# A helical minibinder against Mediator subunit 20

The starting design was a 66-residue minibinder that laid its first helix across strands and helices of its target, Mediator of RNA polymerase II transcription subunit 20 from the Chlorella clade. All structures and binding effects described here were computed rather than measured, and may be mistaken.

Target: MGVHLLLYWTAADGAARREAYDALSDAILCLGSSSSSRWTAQAAALRRVQAAAADDLPSVRAAGSEVSLHRVSLSDEPDQLFLLSRAARQVLQAGADMQAFLDRLALFKARGSVQLEGVQHAVGDFRISLARAVQAPQQNFLGLAVDLCYQPLDDAALAGPMLQDLAEVLQEAAEAAGGKLRRVAEGTSAFQLPPVFGPRHRAAQHVQLMAQLQEQAG

Starting binder: MADEEIEFVEFYIEMIQLLKILLKEDGNKEAKDFQKLLRFVRKNYDRLYKSATPEQRKRFEEIKDL

Predicted starting complex, target first:
């Protein structure tokens, strides 16, 4: 339960990633962190493995070169796997067994992923996660991710102002360290999603985060 | 035992949902692996629908146009 707002940070000229991480961590602690735990997330782009029987079809050949699906997993959504298709504009929320099924199907290969590794803090009614983002398998640093959650409400219109106020506090801390903490763009419009905020919305935010971080690195 | 059947029905529904997504991409319909999955889905639909919980049956109705 809860409404989430996802933000990211990338370095400006002269900014050190350790200084930005420490500034955000200190700001979260000053807000009143009562507990913390490990928090991780992964988003991967999956490309269709081209079948030999389809070599003679130009439309199939062209489609086989594009990203077909995204896969998202979140440590605070345990035993869940999210599969996202921009072409179908859909987000599938599935159980963990789906990964083994995808592996046996052998129609897709991951062409890289963004790994988030960090800490989730409890701050009153909020959960605030701060993580380093790296590009796998090379482990190149991409930036920082911040997930803000207001737990008592599912209504984004009601929770939004509170989340924005929190984001502004953290944005000020990040700017003092020499970078900018930005909101993940409205990637949720790329997919058909339920009207009430939920785990599928989170998955869409993480696909957009992957896109934003990779674009900035690149 | 009943829990095992409920878990299998849940996975089956998720597999159908995945298949609906994948069939919107050109070329997937012709792939041998998709043809096998389509045959499995069609062969087992009625039996698994009868094993489903009321909540799972709602999801079956949402996906039956595969």
């Amino acid at each position: 339960m809860g409404v989430h707002l996802l933000l990211y940070w990338t370095a400006a000229d002269g900014a050190a990633r350790r200084e930005a991480y420490d500034a955000l961590s200190d700001a979260i602690l000053c807000l009143g962190s009562s507990s913390s735990s490990r928090w991780t997330a992964q988003a991967a782009a999956l490309r269709r493995v081209q079948a030999a029987a389809a070599d003679d079809l130009p439309s199939v050949r062209a489609a086989g070169s594009e990203v077909s699906l995204h896969r998202v997993s979140l440590s605070d959504e345990p035993d869940q796997l999210f599969l996202l298709s921009r072409a179908a504009r859909q987000v599938l929320q599935a159980g963990a067994d789906m990964q083994a099924f995808l592996d046996r199907l052998a129609l897709f290969k991951a062409r890289g992923s963004v790994q988030l590794e960090g800490v989730q803090h409890a701050v009153g009614d909020f959960r605030i996660s701060l993580a380093r983002a790296v590009q796998a398998p090379q482990q190149n640093f991409l930036g920082l991710a911040v997930d803000l959650c207001y737990q008592p409400l599912d209504d984004a219109a009601l929770a939004g102002p509170m989340l924005q106020d929190l984001a502004e506090v953290l944005q000020e801390a990040a700017e003092a360290a020499g970078g900018k903490l930005r909101r993940v763009a409205e990637g949720t419009s790329a997919f058909q999603l339920p009207p009430v905020f939920g785990p599928r919305h989170r998955a869409a935010q993480h696909v957009q985060l992957m896109a934003q971080l990779q674009e900035q690195a690149g | 035992m009943a829990d095992e059947e409920i878990e299998f029905v849940e996975f089956y529904i998720e597999m159908i949902q995945l298949l609906k997504i994948l069939l919107k991409e050109d070329g997937n319909k012709e792939a041998k692996d998709f043809q096998k999955l389509l045959r499995f889905v069609r062969k087992n639909y009625d039996r698994l629908y009868k094993s489903a919980t009321p909540e799972q049956r709602k999801r079956f109705e949402e996906i039956k146009d595969l």

Residues belong to the binder unless assigned to the target. Along helix 1, F11 and M15 rested on the target's helical F101, while L18 and I21 met its strand residues L83 and Q90. E25 hydrogen-bonded to target S68, and L37 in helix 2 touched target F101 and L105. Each mutant was made from, and compared with, the best design so far, the incumbent.

## Helix 1 and the adjoining turn

The first mutant was E14Y+D26L+N28D. E14 had touched target A94 and hydrogen-bonded to the backbone of target G95, D26 had no steady partner, and N28 had bonded to target R48. The set was predicted to be harmless, but was not kept. In a shifted pose, Y14 met target L92, A94 and M98, and L26 reached target L107 and F108. F11 and residue 28 lost their contacts, perhaps cancelling these gains.

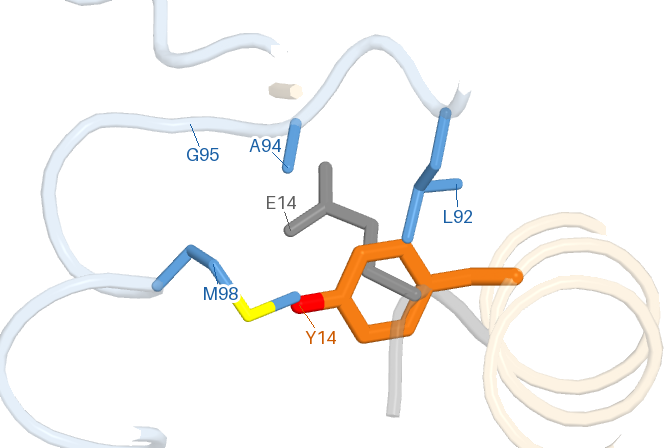
E14Y beside target L92, A94, G95 and M98, with the old side chain gray, the new one orange and target residues blue. These views use one predicted model apiece and draw its polar contacts as dashes; the discussion ignores those that don't recur across predictions.

K24Q replaced a lysine lying against target loop residue A88. Predicted affinity increased, and the mutant became the incumbent. Q24 kept that contact, while D33 gained a salt bridge to target R48 and F34 settled against the same arginine. Removing a positive charge may have eased the approach to R48, although the local contacts did not explain the gain.

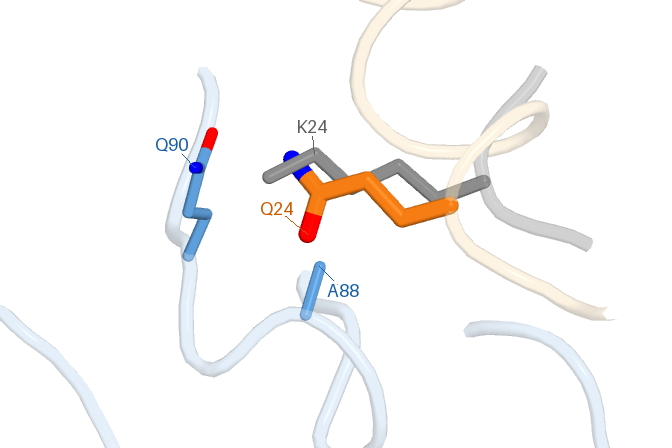
K24Q with target A88 and Q90.

In F11L+L22M+K32P, the outgoing F11 had contacted target D97, M98 and F101, L22 had touched target L69 and F108, and K32 had made a backbone hydrogen bond to target D55. The trio was expected to enhance affinity greatly and was carried forward. The pose shifted: L11 kept all three partners, M22 retained target F108, and P32 met target Q50, A52 and A53. E25 also bonded to target S85, and D26 paired with target R48. Proline suits the start of a helix and may have braced helix 2 against this loop, but no mutation was tested alone.

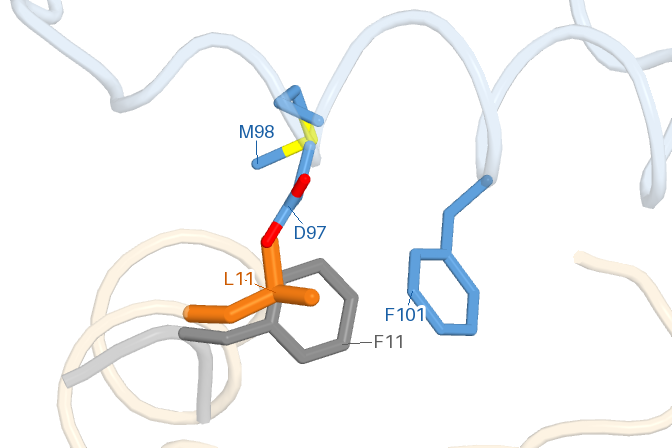
F11L with target D97, M98 and F101.

M15A shortened a side chain that had rested on target M98 and F101. It was predicted to be harmless, and the incumbent stayed. A15 still reached target F101, which L37 now touched too, suggesting that methionine's length was dispensable.

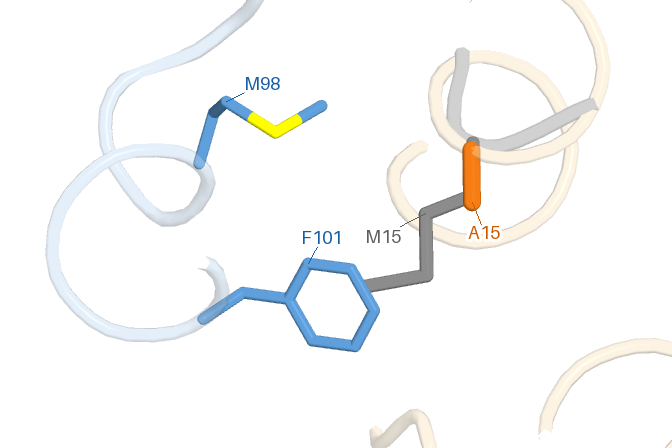
M15A with target M98 and F101.

## The periphery and the hydrophobic patch

T53N altered a loop residue with no lasting target contact. Predicted affinity held level, so it was not adopted. N53 was equally uninvolved, though P32 slipped off target A52 and A53.

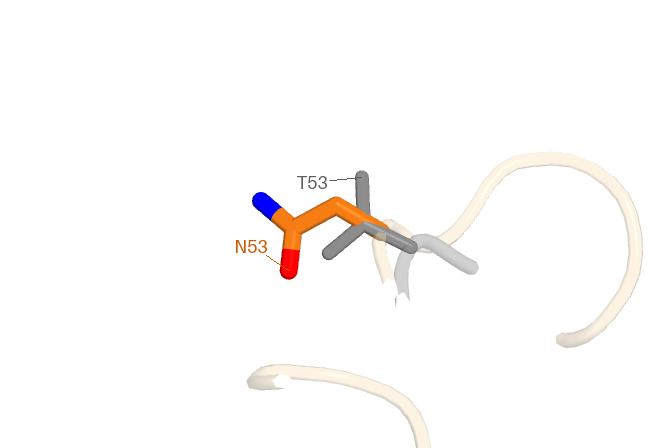
T53N, with no target residue near enough to draw.

E4R+I6W+L18E changed two residues that grazed target F101 and a leucine then in light contact with target L69, L83, L92, L102 and F108. Predicted affinity decreased sharply, and the mutant was dropped. No reliable pose emerged. Placing a carboxylate among so many nonpolar groups was a plausible cause, though the other mutations may have contributed.

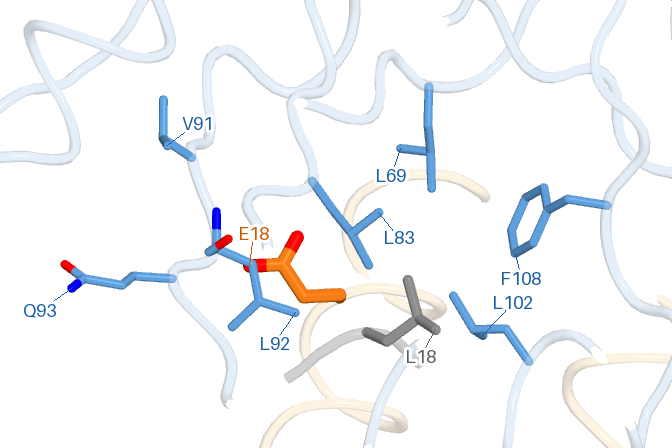
L18E laid onto the earlier pose, with target L69, L83, V91, L92, Q93, L102 and F108.

F40E exchanged a helix 2 aromatic ring, seated on target F101 and L105, for an acid. This was predicted to be very harmful and was rejected. The complex could not be modelled with confidence; in this background, the ring's packing may have been needed to hold the pose.

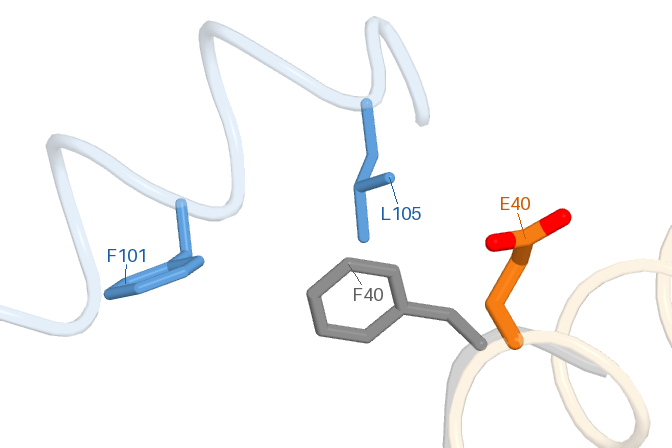
F40E laid onto the earlier pose, with target F101 and L105.

E5Y+E14D+F40M altered E5, which skimmed target F101, E14 at target A94 and G95, and F40 again. The combination was expected to reduce affinity severely and was set aside. With no dependable pose, the cause was unclear, though aspartate favors helices less than glutamate and methionine lacks a flat aromatic face.

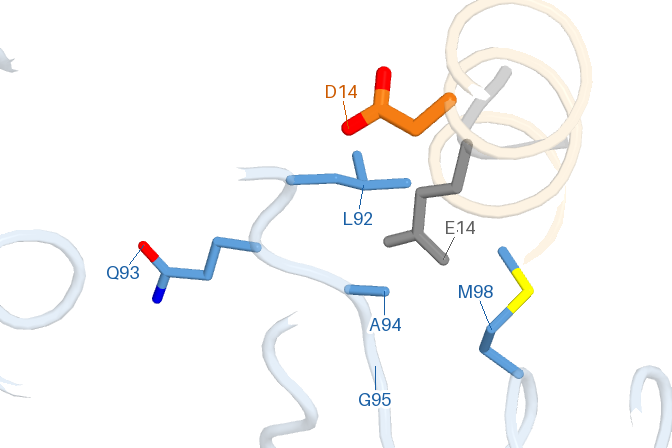
E14D laid onto the earlier pose, with target L92, Q93, A94, G95 and M98.

E5D trimmed the same glutamate at the fringe of target F101. Predicted affinity was essentially unchanged, as was the choice of incumbent. D5 had no steady partner, consistent with a peripheral position.

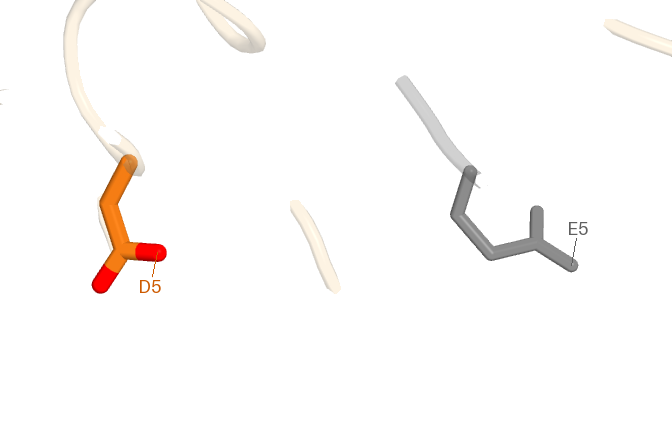
E5D, with the old binder laid onto the new pose and no target residue within drawing range.

I6N+L11Y+K36V replaced I6 at the edge of target F101, L11 on target D97, M98 and F101, and K36, which had lain against target L105 and bonded to its backbone. A large decrease in predicted affinity ruled it out. The pose was unresolved. Valine could not supply lysine's hydrogen bond, and since phenylalanine had fitted at position 11, any trouble from tyrosine may have involved its hydroxyl.

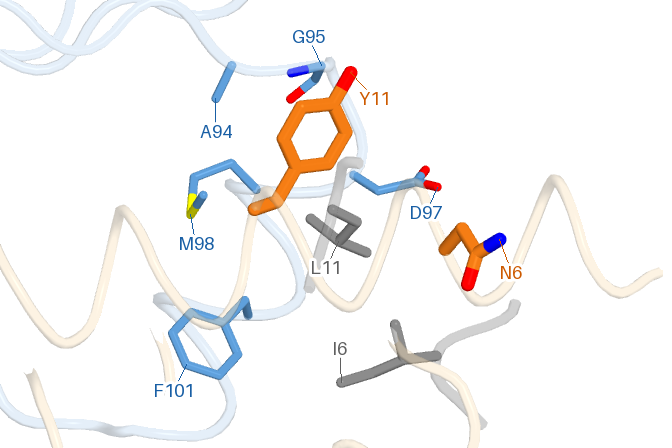
L11Y and I6N with target A94, G95, D97, M98 and F101.

E14A+F40E+S51L removed E14 from target A94 and G95 and F40 from target F101 and L105, and changed the noncontacting S51. Together they were predicted to be helpful, and all three were retained. A14 only brushed the target and L51 had no steady contact. E40, however, kept both hydrophobic partners and formed a salt bridge with target R104, while L18 gained target F108. Because F40E alone had been predicted to be very harmful, its effect evidently depended on its companions, possibly through alanine stabilizing helix 1.

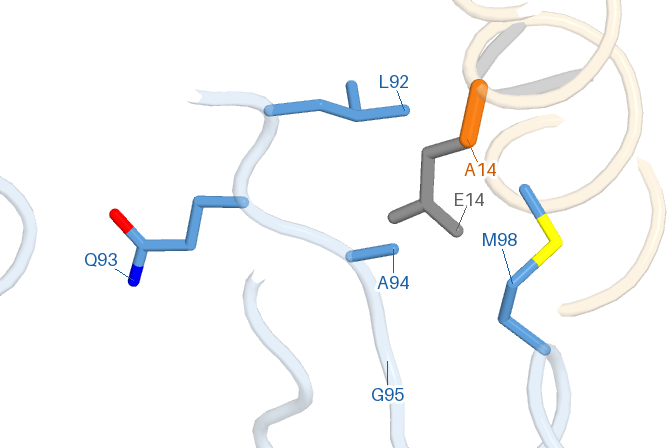
E14A with target L92, Q93, A94, G95 and M98.

## The R48 rim and the neighboring surface

In D33N+F34Y+K36A, D33 had held a salt bridge to target R48 and a backbone bond to target Q50, F34 had grazed that arginine, and K36 had bonded to target L105. The mutant was expected to reduce affinity greatly and was discarded. N33 moved to target L107, Y34 had no steady partner, and A36 lost the hydrogen bond. A31 and P32 also lost contacts with the target's loop. Releasing two polar anchors probably loosened helix 2, even though E25 took up target R48.

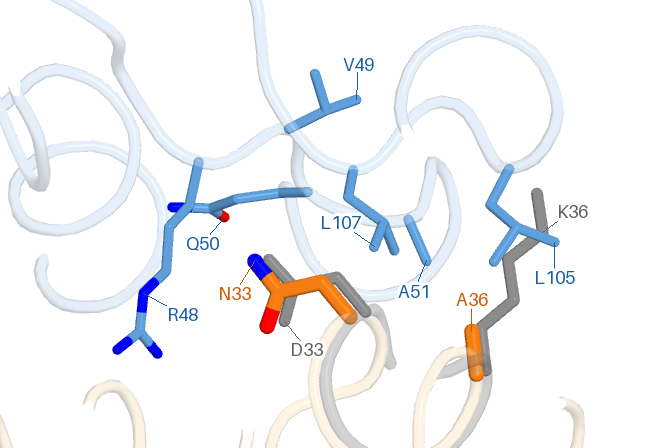
D33N and K36A with target R48, V49, Q50, A51, L105 and L107.

L18Y+N28M+E40Y changed L18 on target L83 and F108, N28 at the edge of target A51, and E40 with its bridge to target R104. Predicted affinity decreased steeply, leaving the incumbent in place. No trustworthy pose was found. Tyrosine may have crowded the site around residue 18, and Y40 could not form the salt bridge.

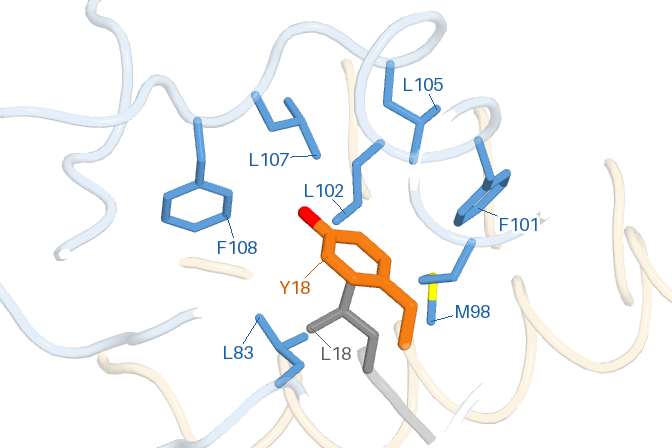
L18Y with target L83, M98, F101, L102, L105, L107 and F108.

I21F+Q24A+E25K replaced I21 on target Q90, Q24 on target A88, and E25, which had hydrogen-bonded to target S68 and S85. The set was predicted to be highly harmful and was not kept. The binder adopted a different pose, with F21 skimming target D56 and neither A24 nor K25 engaged. Reversing the charge at position 25 plausibly broke the serine bonds and repelled target R48.

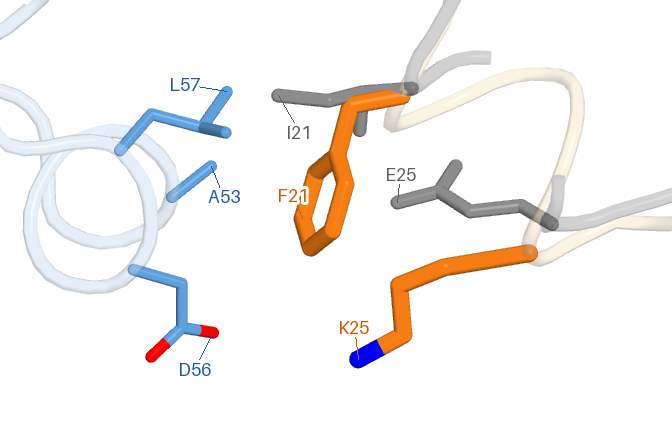
E25K and I21F, with the old binder laid onto the new pose near target A53, D56 and L57.

L18F+M22V+K36Q altered L18 on target L83 and F108, M22 lightly touching target R48, and K36 at target L105. It was expected to reduce affinity drastically and was rejected. The pose remained uncertain. An oversized ring at 18, helix-disfavoring valine at 22 or the lost lysine could each have been responsible.

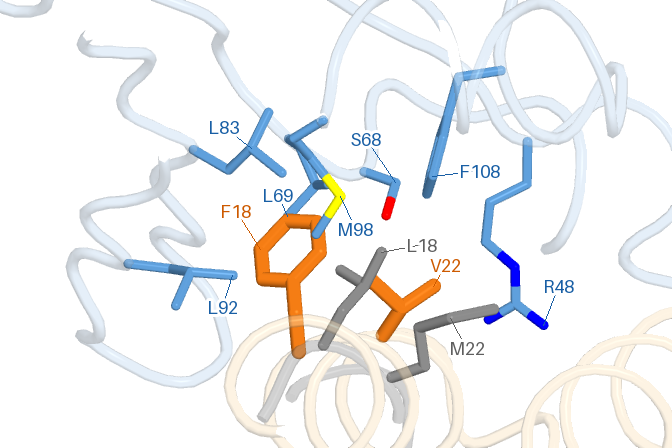
L18F and M22V laid onto the earlier pose, with target R48, S68, L69, L83, L92, M98 and F108.

In E7K+M15A+D26T+F34Y, E7 had sat near the like-charged target D97, M15 had covered target M98 and F101, D26 had paired with target R48, and F34 had grazed it. Predicted affinity increased, giving a new incumbent. K7 only brushed target D97 but presumably relieved the repulsion. A15 and Y12 shared target F101. T26 and Y34 touched target R48 lightly, while E25 formed a salt bridge to it and M22 a backbone bond. M15A had earlier been predicted to be harmless alone, so the gain probably involved the other mutations.

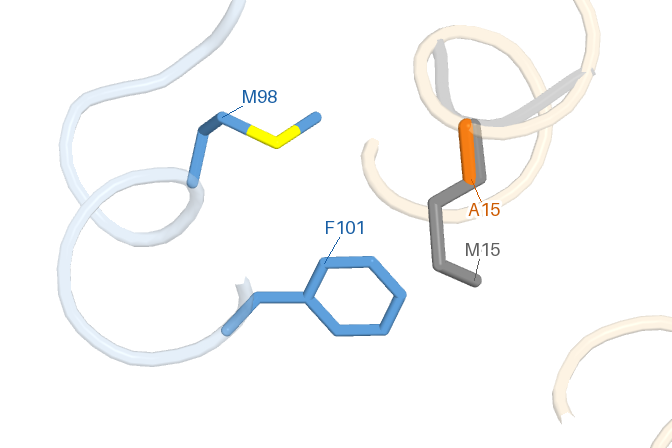
M15A with target M98 and F101.

## The assembled interface

This last mutant was the best overall, with a confidently modelled interface and a predicted affinity far above that of the starting design.

Final binder: MADEEIKFVELYIAAIQLLKIMLQETGNKEAPDYQKLLREVRKNYDRLYKLATPEQRKRFEEIKDL

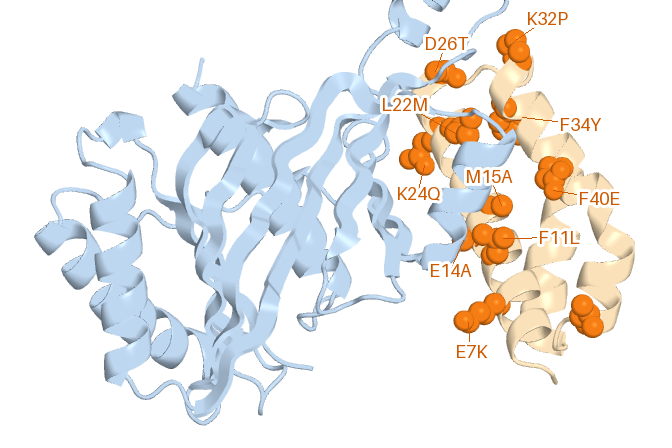
The final complex, with the target pale blue, the binder pale orange and side chains that differ from the start as orange spheres.

The predictions favored nonpolar cover for target F101, supplied by L11, Y12, L37 and a residue as small as alanine at 15, with leucine at 18 against target L83 and F108. Around this core they favored acids at 25 and 33 for target R48, with E25 also bonding to target S68 and S85. Glutamine suited position 24 beside target A88, and the favored designs carried P32 against the target's Q50–A53 loop and K36 at the backbone of target L105. Glutamate at 40 could pair with target R104, but was favored only alongside E14A+S51L.

The changes to avoid were charged or aromatic residues at 18, charge reversal at 25, and loss of D33 or K36. Each appeared only in combination with other mutations, so these cautions remained inferences from the predictions.